# Mutations in a minibinder directed at Peroxiredoxin-2B

Target, Peroxiredoxin-2B: MAPIAVGDVVPDGTISFFDENDQLQTASVHSLAAGKKVILFGVPGAFTPTCSMKHVPGFIEKAEELKSKGVDEIICFSVNDPFVMKAWGKTYPENKHVKFVADGSGEYTHLLGLELDLKDKGLGVRSRRFALLLDDLKVTVANVESGGEFTVSSADDILKAL

Starting binder, 86 residues: GEREDQREFMEKNEGNLRAMYNGWSEEEKDEAFGEMDEEEREDNKEFAREWLRERGEEDVSEEEFREVTVLAIMAYYMAKAARANQ

This is the structural model for those sequences.
Amino acid sequence: MAPIAVGDVVPDGTISFFDENDQLQTASVHSLAAGKKVILFGVPGAFTPTCSMKHVPGFIEKAEELKSKGVDEIICFSVNDPFVMKAWGKTYPENKHVKFVADGSGEYTHLLGLELDLKDKGLGVRSRRFALLLDDLKVTVANVESGGEFTVSSADDILKAL
Amino acid sequence: GEREDQREFMEKNEGNLRAMYNGWSEEEKDEAFGEMDEEEREDNKEFAREWLRERGEEDVSEEEFREVTVLAIMAYYMAKAARANQ
């Protein structure tokens, strides 16, 4: 798959998560994001150092500023199952705004064209690090890393486009 | 300010931070330590020395000192994020 790019309408697919009532949900990406301004940011893996130390805390820190500029939803995405994403999200007790969603099969990551092969690290096929800004499903910002690096995909980088 | 928020977060969440760190491979622990720039490293080494001294643990291994330094930077960024949500 070609990598998702500015101007694309994101493909539809399903992701999973535990909702605010601790109930497992599966949802269409189109249903979640249609008619909304959404940040979808992805990490190679829950609980891993850069993801946990910098990427997620950065979006949590800037969440209210992002929302004040019209962002409706801020979603952390990873090729992990929803139980792992729930447990990882709980390590951020003051988080109010970042939702943690799971692409457990890696299917949606494949559709985005953002697969990262980490089999030699024992992680399987994961996603590259990225941050997308969607406006009614259309990609307006696509800050995509070549792999697991953290150089262009921060909350501050998204803020520059708003 | 930020140092007080970092300390408070560390006090409340040390167990969770340590569990995450201890779940990392040695390569991942090295990556975490290497994520700090020079100023961050020196600031958080100082935090770690103070943290350990206050707890009577002045003769820790280099490995434990590195661990506490990484917990400190985790607490720093997480506390900063938490303050923004108040």

The site on the target has a largely uncharged stretch, comprising F47, T48, P49, T50, M53, P57 and I60, with T91 and Y92 nearby. Around it lie the charged residues K54, E61, E94, K96 and K121. The binder meets this surface through helices 1, 2 and 4 and the loop residues W24 and E35.

All structures and binding effects described here are computed, and only experiment could confirm them. Each mutant is made from, and compared with, the best design so far, called the incumbent. Mutations always refer to the binder.

## N16Q and K80R

Together, N16Q and K80R make predicted binding stronger. In helix 1, N16 has no lasting contact, whereas the longer glutamine reaches target T91 and hydrogen-bonds to its backbone. In helix 4, K80 already lies against target E61, and arginine adds a salt bridge. Either mutation could account for the gain, and both enter the incumbent.

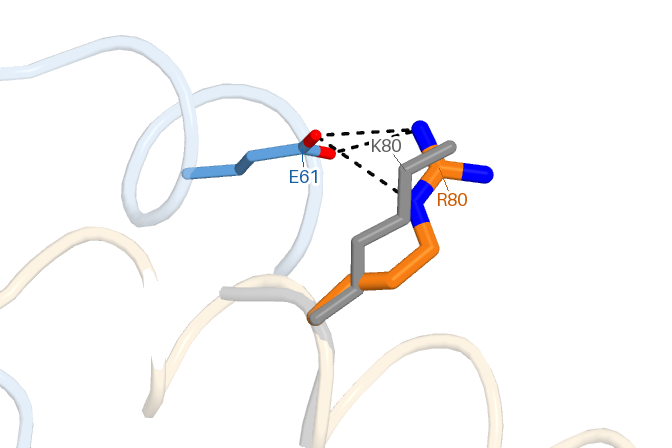
K80R beside target E61, with the old side chain gray, the new one orange and the target's residues blue. Here and below, any dashes link polar atoms that lie close in one sampled model; the text follows the consensus of the predictions, so the two can differ.

## E31I, M78W and R80H

Combining E31I, M78W and R80H is predicted to be severely damaging, and no reliable complex emerges. Isoleucine in helix 2 cannot keep E31's hydrogen bond to target T50. In helix 4, tryptophan may crowd target Y92, where methionine fits, and the shorter, mostly neutral histidine is ill suited to bridging to E61. Their separate effects are unknown.

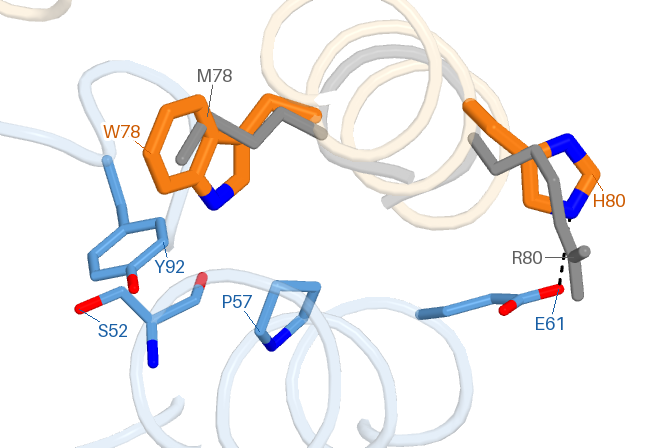
M78W and R80H with target S52, P57, E61 and Y92.

## Q86R

Q86R is favored by the calculation and is carried forward. The binder's terminal glutamine only grazes target K96, and arginine finds no stable partner, so the contacts do not explain the improvement.

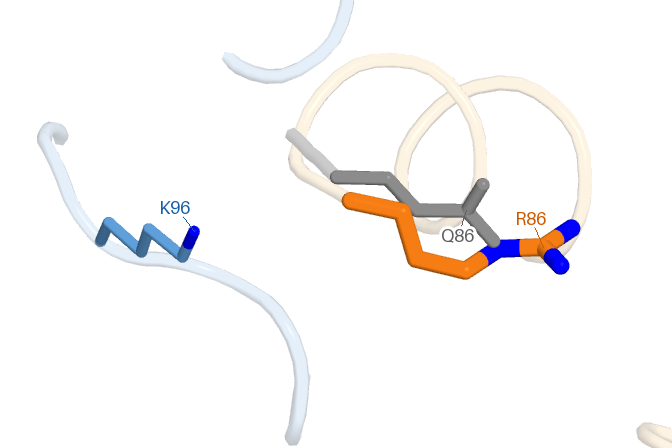
Q86R with target K96.

## E14S

E14S is predicted to be tolerated, with essentially no change. Neither glutamate nor serine at this helix 1 position engages the target, and the incumbent stands.

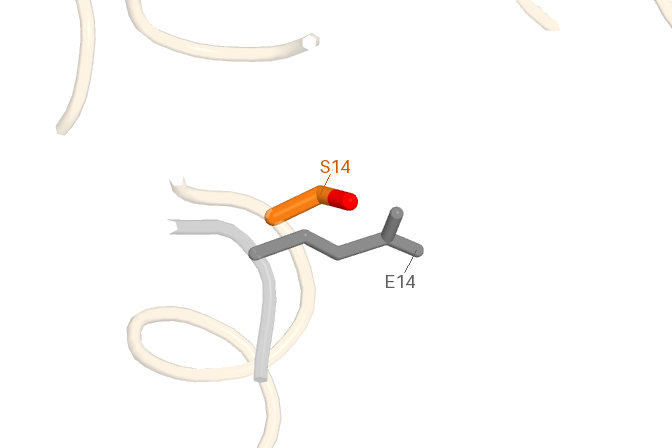
E14S, with no target residue close enough to be drawn.

## E31Q

With E31Q, predicted binding is weaker. Glutamine preserves the hydrogen bond to target T50 but gives up the contact with P49. A neutral amide may be a poorer partner for the threonine hydroxyl than a carboxylate is, and E31 stays.

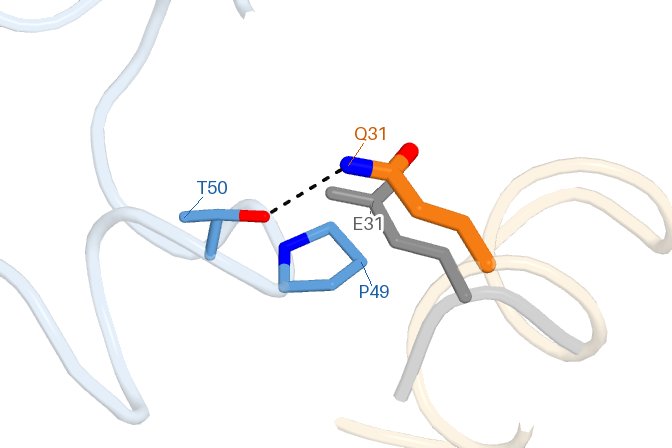
E31Q with target P49 and T50.

## E28S

The predicted effect of E28S is strongly negative. Serine in helix 2 still touches target P49, but binder E31 loses its contacts with P49 and T50. A side chain this short plausibly covers too little of the proline ring to steady the region. The mutant is discarded.

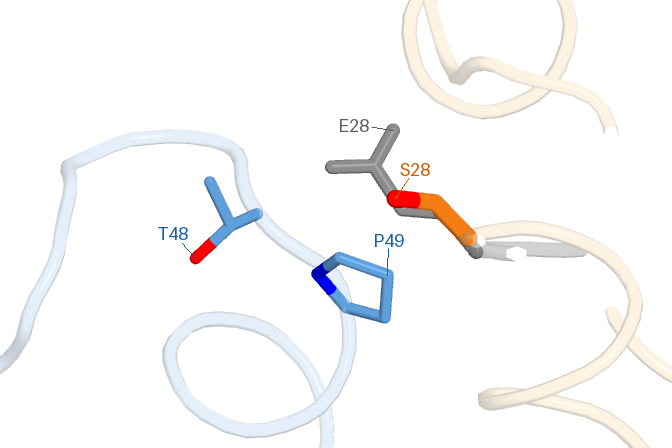
E28S with target T48 and P49.

## E28W, E40K and A79G

The calculation favors the combination of E28W, E40K and A79G. Where glutamate meets only target P49, the broad tryptophan ring also covers T48 and L123. Position 40 in helix 3 and position 79 in helix 4 make no lasting target contact before or after.

The added nonpolar contact is the likeliest source of the gain, although no mutant isolates it. Binder E31 again loses P49 and T50, so that loss alone is unlikely to explain the E28S result. All three mutations join the incumbent.

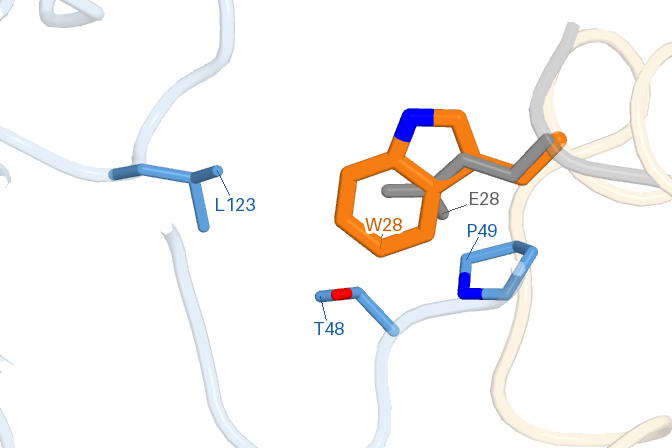
E28W with target T48, P49 and L123.

## E27Y

E27Y weakens predicted binding. Glutamate in helix 2 forms a salt bridge with target K121, while tyrosine merely rests against that lysine, and the neighboring binder W28 slips off T48. Charge pairing appears more useful here than aromatic surface, and E27 is retained.

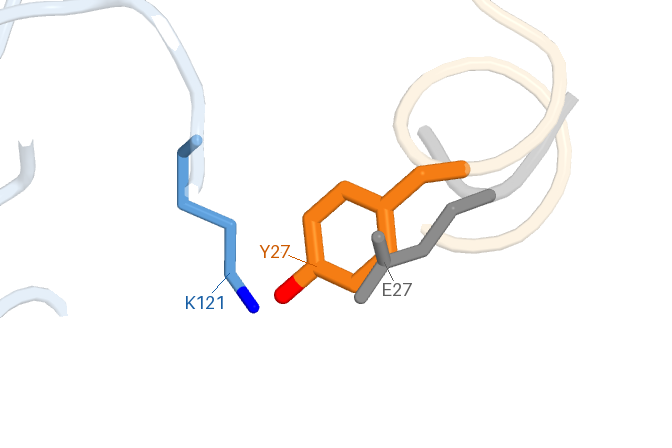
E27Y with target K121.

## Q16M, R80H and A81L

The mutant carrying Q16M, R80H and A81L is heavily disfavored and cannot be placed on the target with confidence. Methionine removes the amide next to target T91, and histidine again replaces the arginine paired with E61. A81 nestles against target P57, I60 and E61, where leucine may not fit. Any of these could be responsible, and none is kept.

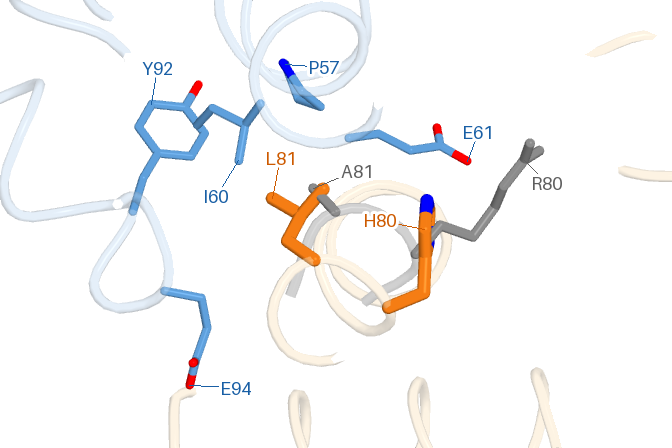
A81L and R80H with target P57, I60, E61, Y92 and E94.

## A82G, N85H and R86H

Predicted binding is much weaker with A82G, N85H and R86H. Glycine only brushes target E94, which alanine lies against. N85 hydrogen-bonds to the backbone of target I60, touches E94 and bonds through its own backbone to K96; histidine keeps none of this. H86 has no stable partner.

Binder R80 and A81 also lose close contact with E61, and M20 with T91. New contacts from binder E31 to T50 and M78 to T91 do not compensate. The pattern suggests that the end of helix 4 has shifted, and the incumbent is unchanged.

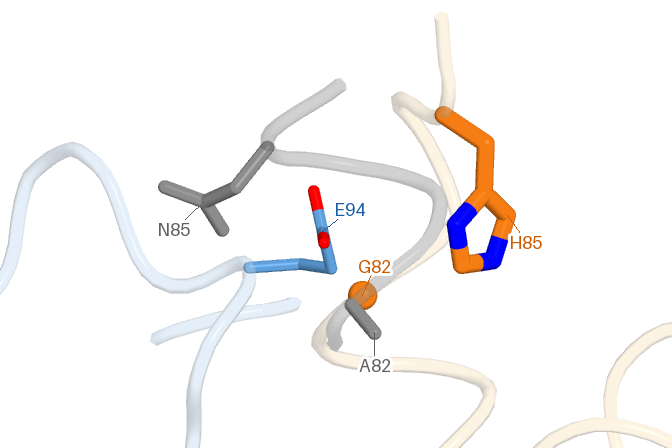
N85H and A82G with target E94, the old binder laid onto the new pose.

## Y77F

The predicted effect of Y77F is neutral. Both rings lie against target M53 and K54 from helix 4, and binder E35 picks up a contact with M53. The hydroxyl seems dispensable, but removing it brings no clear advantage, so Y77 remains.

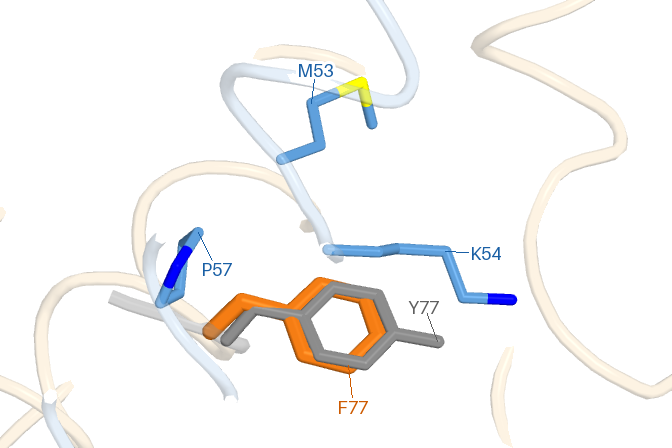
Y77F with target M53, K54 and P57.

## M20S, W24Y and R86Y

M20S, W24Y and R86Y are jointly predicted to be very damaging, leaving the bound arrangement uncertain. M20 in helix 1 spans target F47 and T91, a reach that serine lacks. W24 hydrogen-bonds to the backbone of target F47 and covers T48, P49 and M53, and tyrosine offers a smaller ring with a differently placed donor. These changes are likelier causes than replacing R86, which only skims target K96. The mutant is set aside.

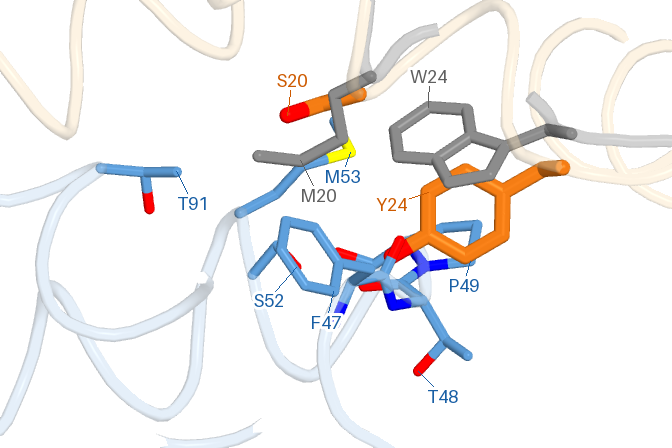
W24Y and M20S with target F47, T48, P49, S52, M53 and T91, the mutant laid onto the earlier design's pose.

## E35W, A81I and N85Q

The calculation strongly disfavors E35W with A81I and N85Q, and finds no dependable binding mode. Tryptophan removes the carboxylate that hydrogen-bonds to target T50 and pairs with K54. Branched isoleucine may crowd P57 and I60, while glutamine lengthens the side chain that bonds to the I60 backbone. The causes cannot be separated, and all three mutations are dropped.

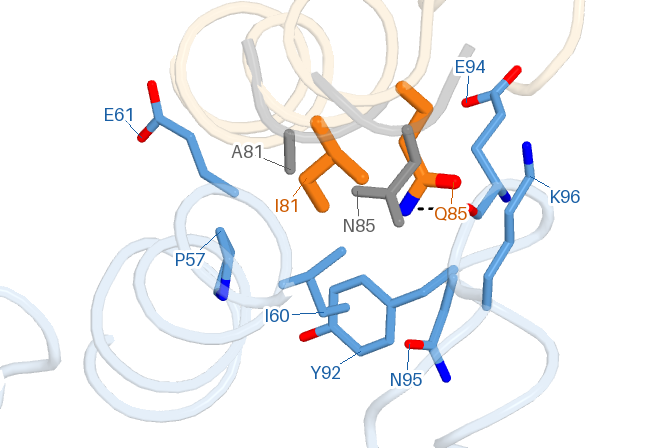
N85Q and A81I with target P57, I60, E61, Y92, E94, N95 and K96.

## W24R

W24R alone makes predicted binding far weaker, with no trustworthy model of the complex. Arginine can donate hydrogen bonds, but it is flexible and charged, a poor substitute for an indole lying over target T48, P49 and M53. The tryptophan's shape and its bond to the F47 backbone probably anchor the interface, and it stays.

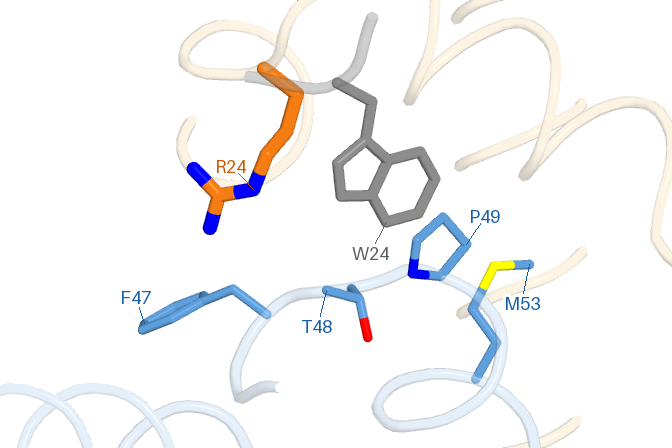
W24R with target F47, T48, P49 and M53.

## M20L, W24R and R80Y

For M20L, W24R and R80Y together, the predicted effect is sharply negative, and the binder's placement is again unresolved. Leucine changes the shape presented to target F47 and T91, and tyrosine cannot form the salt bridge with E61. Because W24R suffices for such a result, this discarded mutant says little about the other mutations.

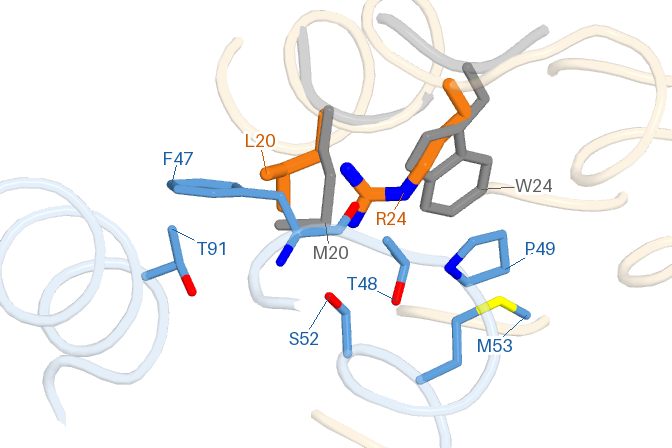
W24R and M20L with target F47, T48, P49, S52, M53 and T91, the mutant laid onto the earlier design's pose.

## A84Y

A84Y is disfavored by the calculation. Like alanine, tyrosine at this helix 4 position touches target E61, and binder N85 gains a contact with I60. The ring finds no new partner, but the contacts do not otherwise explain the decline. A84 is kept.

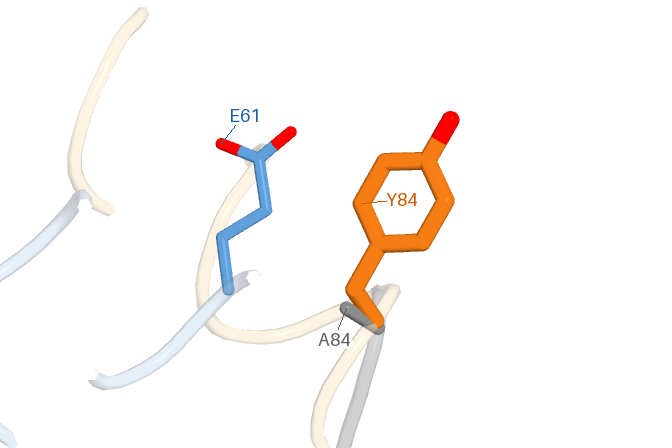
A84Y with target E61.

## Q16N and N85M

Q16N with N85M gives weaker predicted binding. Restoring asparagine at position 16 loses the contact with target T91. Methionine at 85 spreads over target I60, E64, E94, K96 and H97 and keeps the backbone bond to K96, but forfeits the hydrogen bond to I60. Broader contact evidently fails to offset one or both losses, and the incumbent is retained.

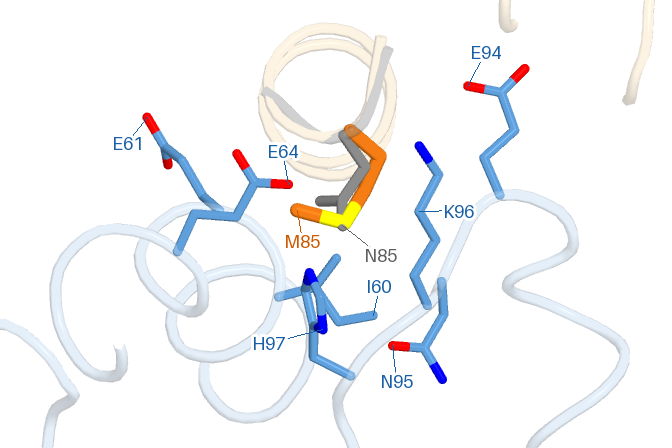
N85M with target I60, E61, E64, E94, N95, K96 and H97.

## The resulting design

The best design carries N16Q, E28W, E40K, A79G, K80R and Q86R. Its predicted binding is far stronger than that of the starting binder, and its interface is modelled with confidence.

Final binder: GEREDQREFMEKNEGQLRAMYNGWSEEWKDEAFGEMDEEKREDNKEFAREWLRERGEEDVSEEEFREVTVLAIMAYYMGRAARANR

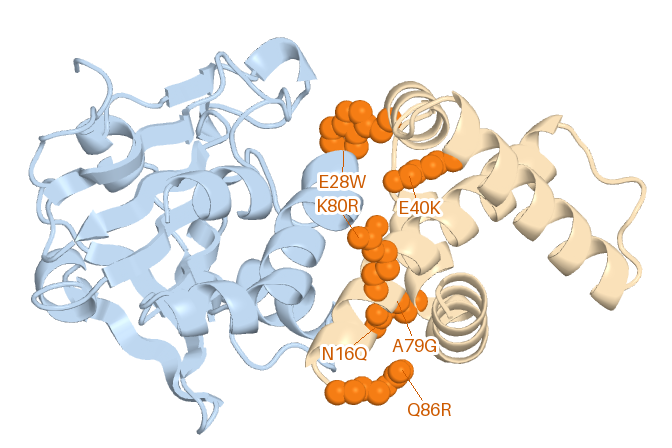
The whole final complex, with the target pale blue, the binder pale orange and the side chains that differ from the start as orange spheres.

## What the predictions favor

The predictions favor large nonpolar side chains over the target's F47–M53 stretch. The clearest case is binder W24, which also bonds to the F47 backbone. W28 extends the cover to target L123, M20 spans F47 and T91, and either tyrosine or phenylalanine serves at 77.

Around this core, the favored design matches charges, with binder E27 against target K121, E35 against K54 and R80 against E61. Amides suit the edges, with binder Q16 at target T91 and N85 at the I60 backbone. Small residues appear preferable at binder 81 and 84, facing target P57, I60 and E61. The evidence for positions 16, 20, 35, 80, 81 and 85 comes only from combined mutations.

Taken singly, the changes the calculation advises against are arginine at 24, serine at 28, tyrosine at 27 or 84, and glutamine at 31. Added bulk appears useful where it meets nonpolar target surface, and is best avoided where it displaces a salt bridge or a hydrogen bond.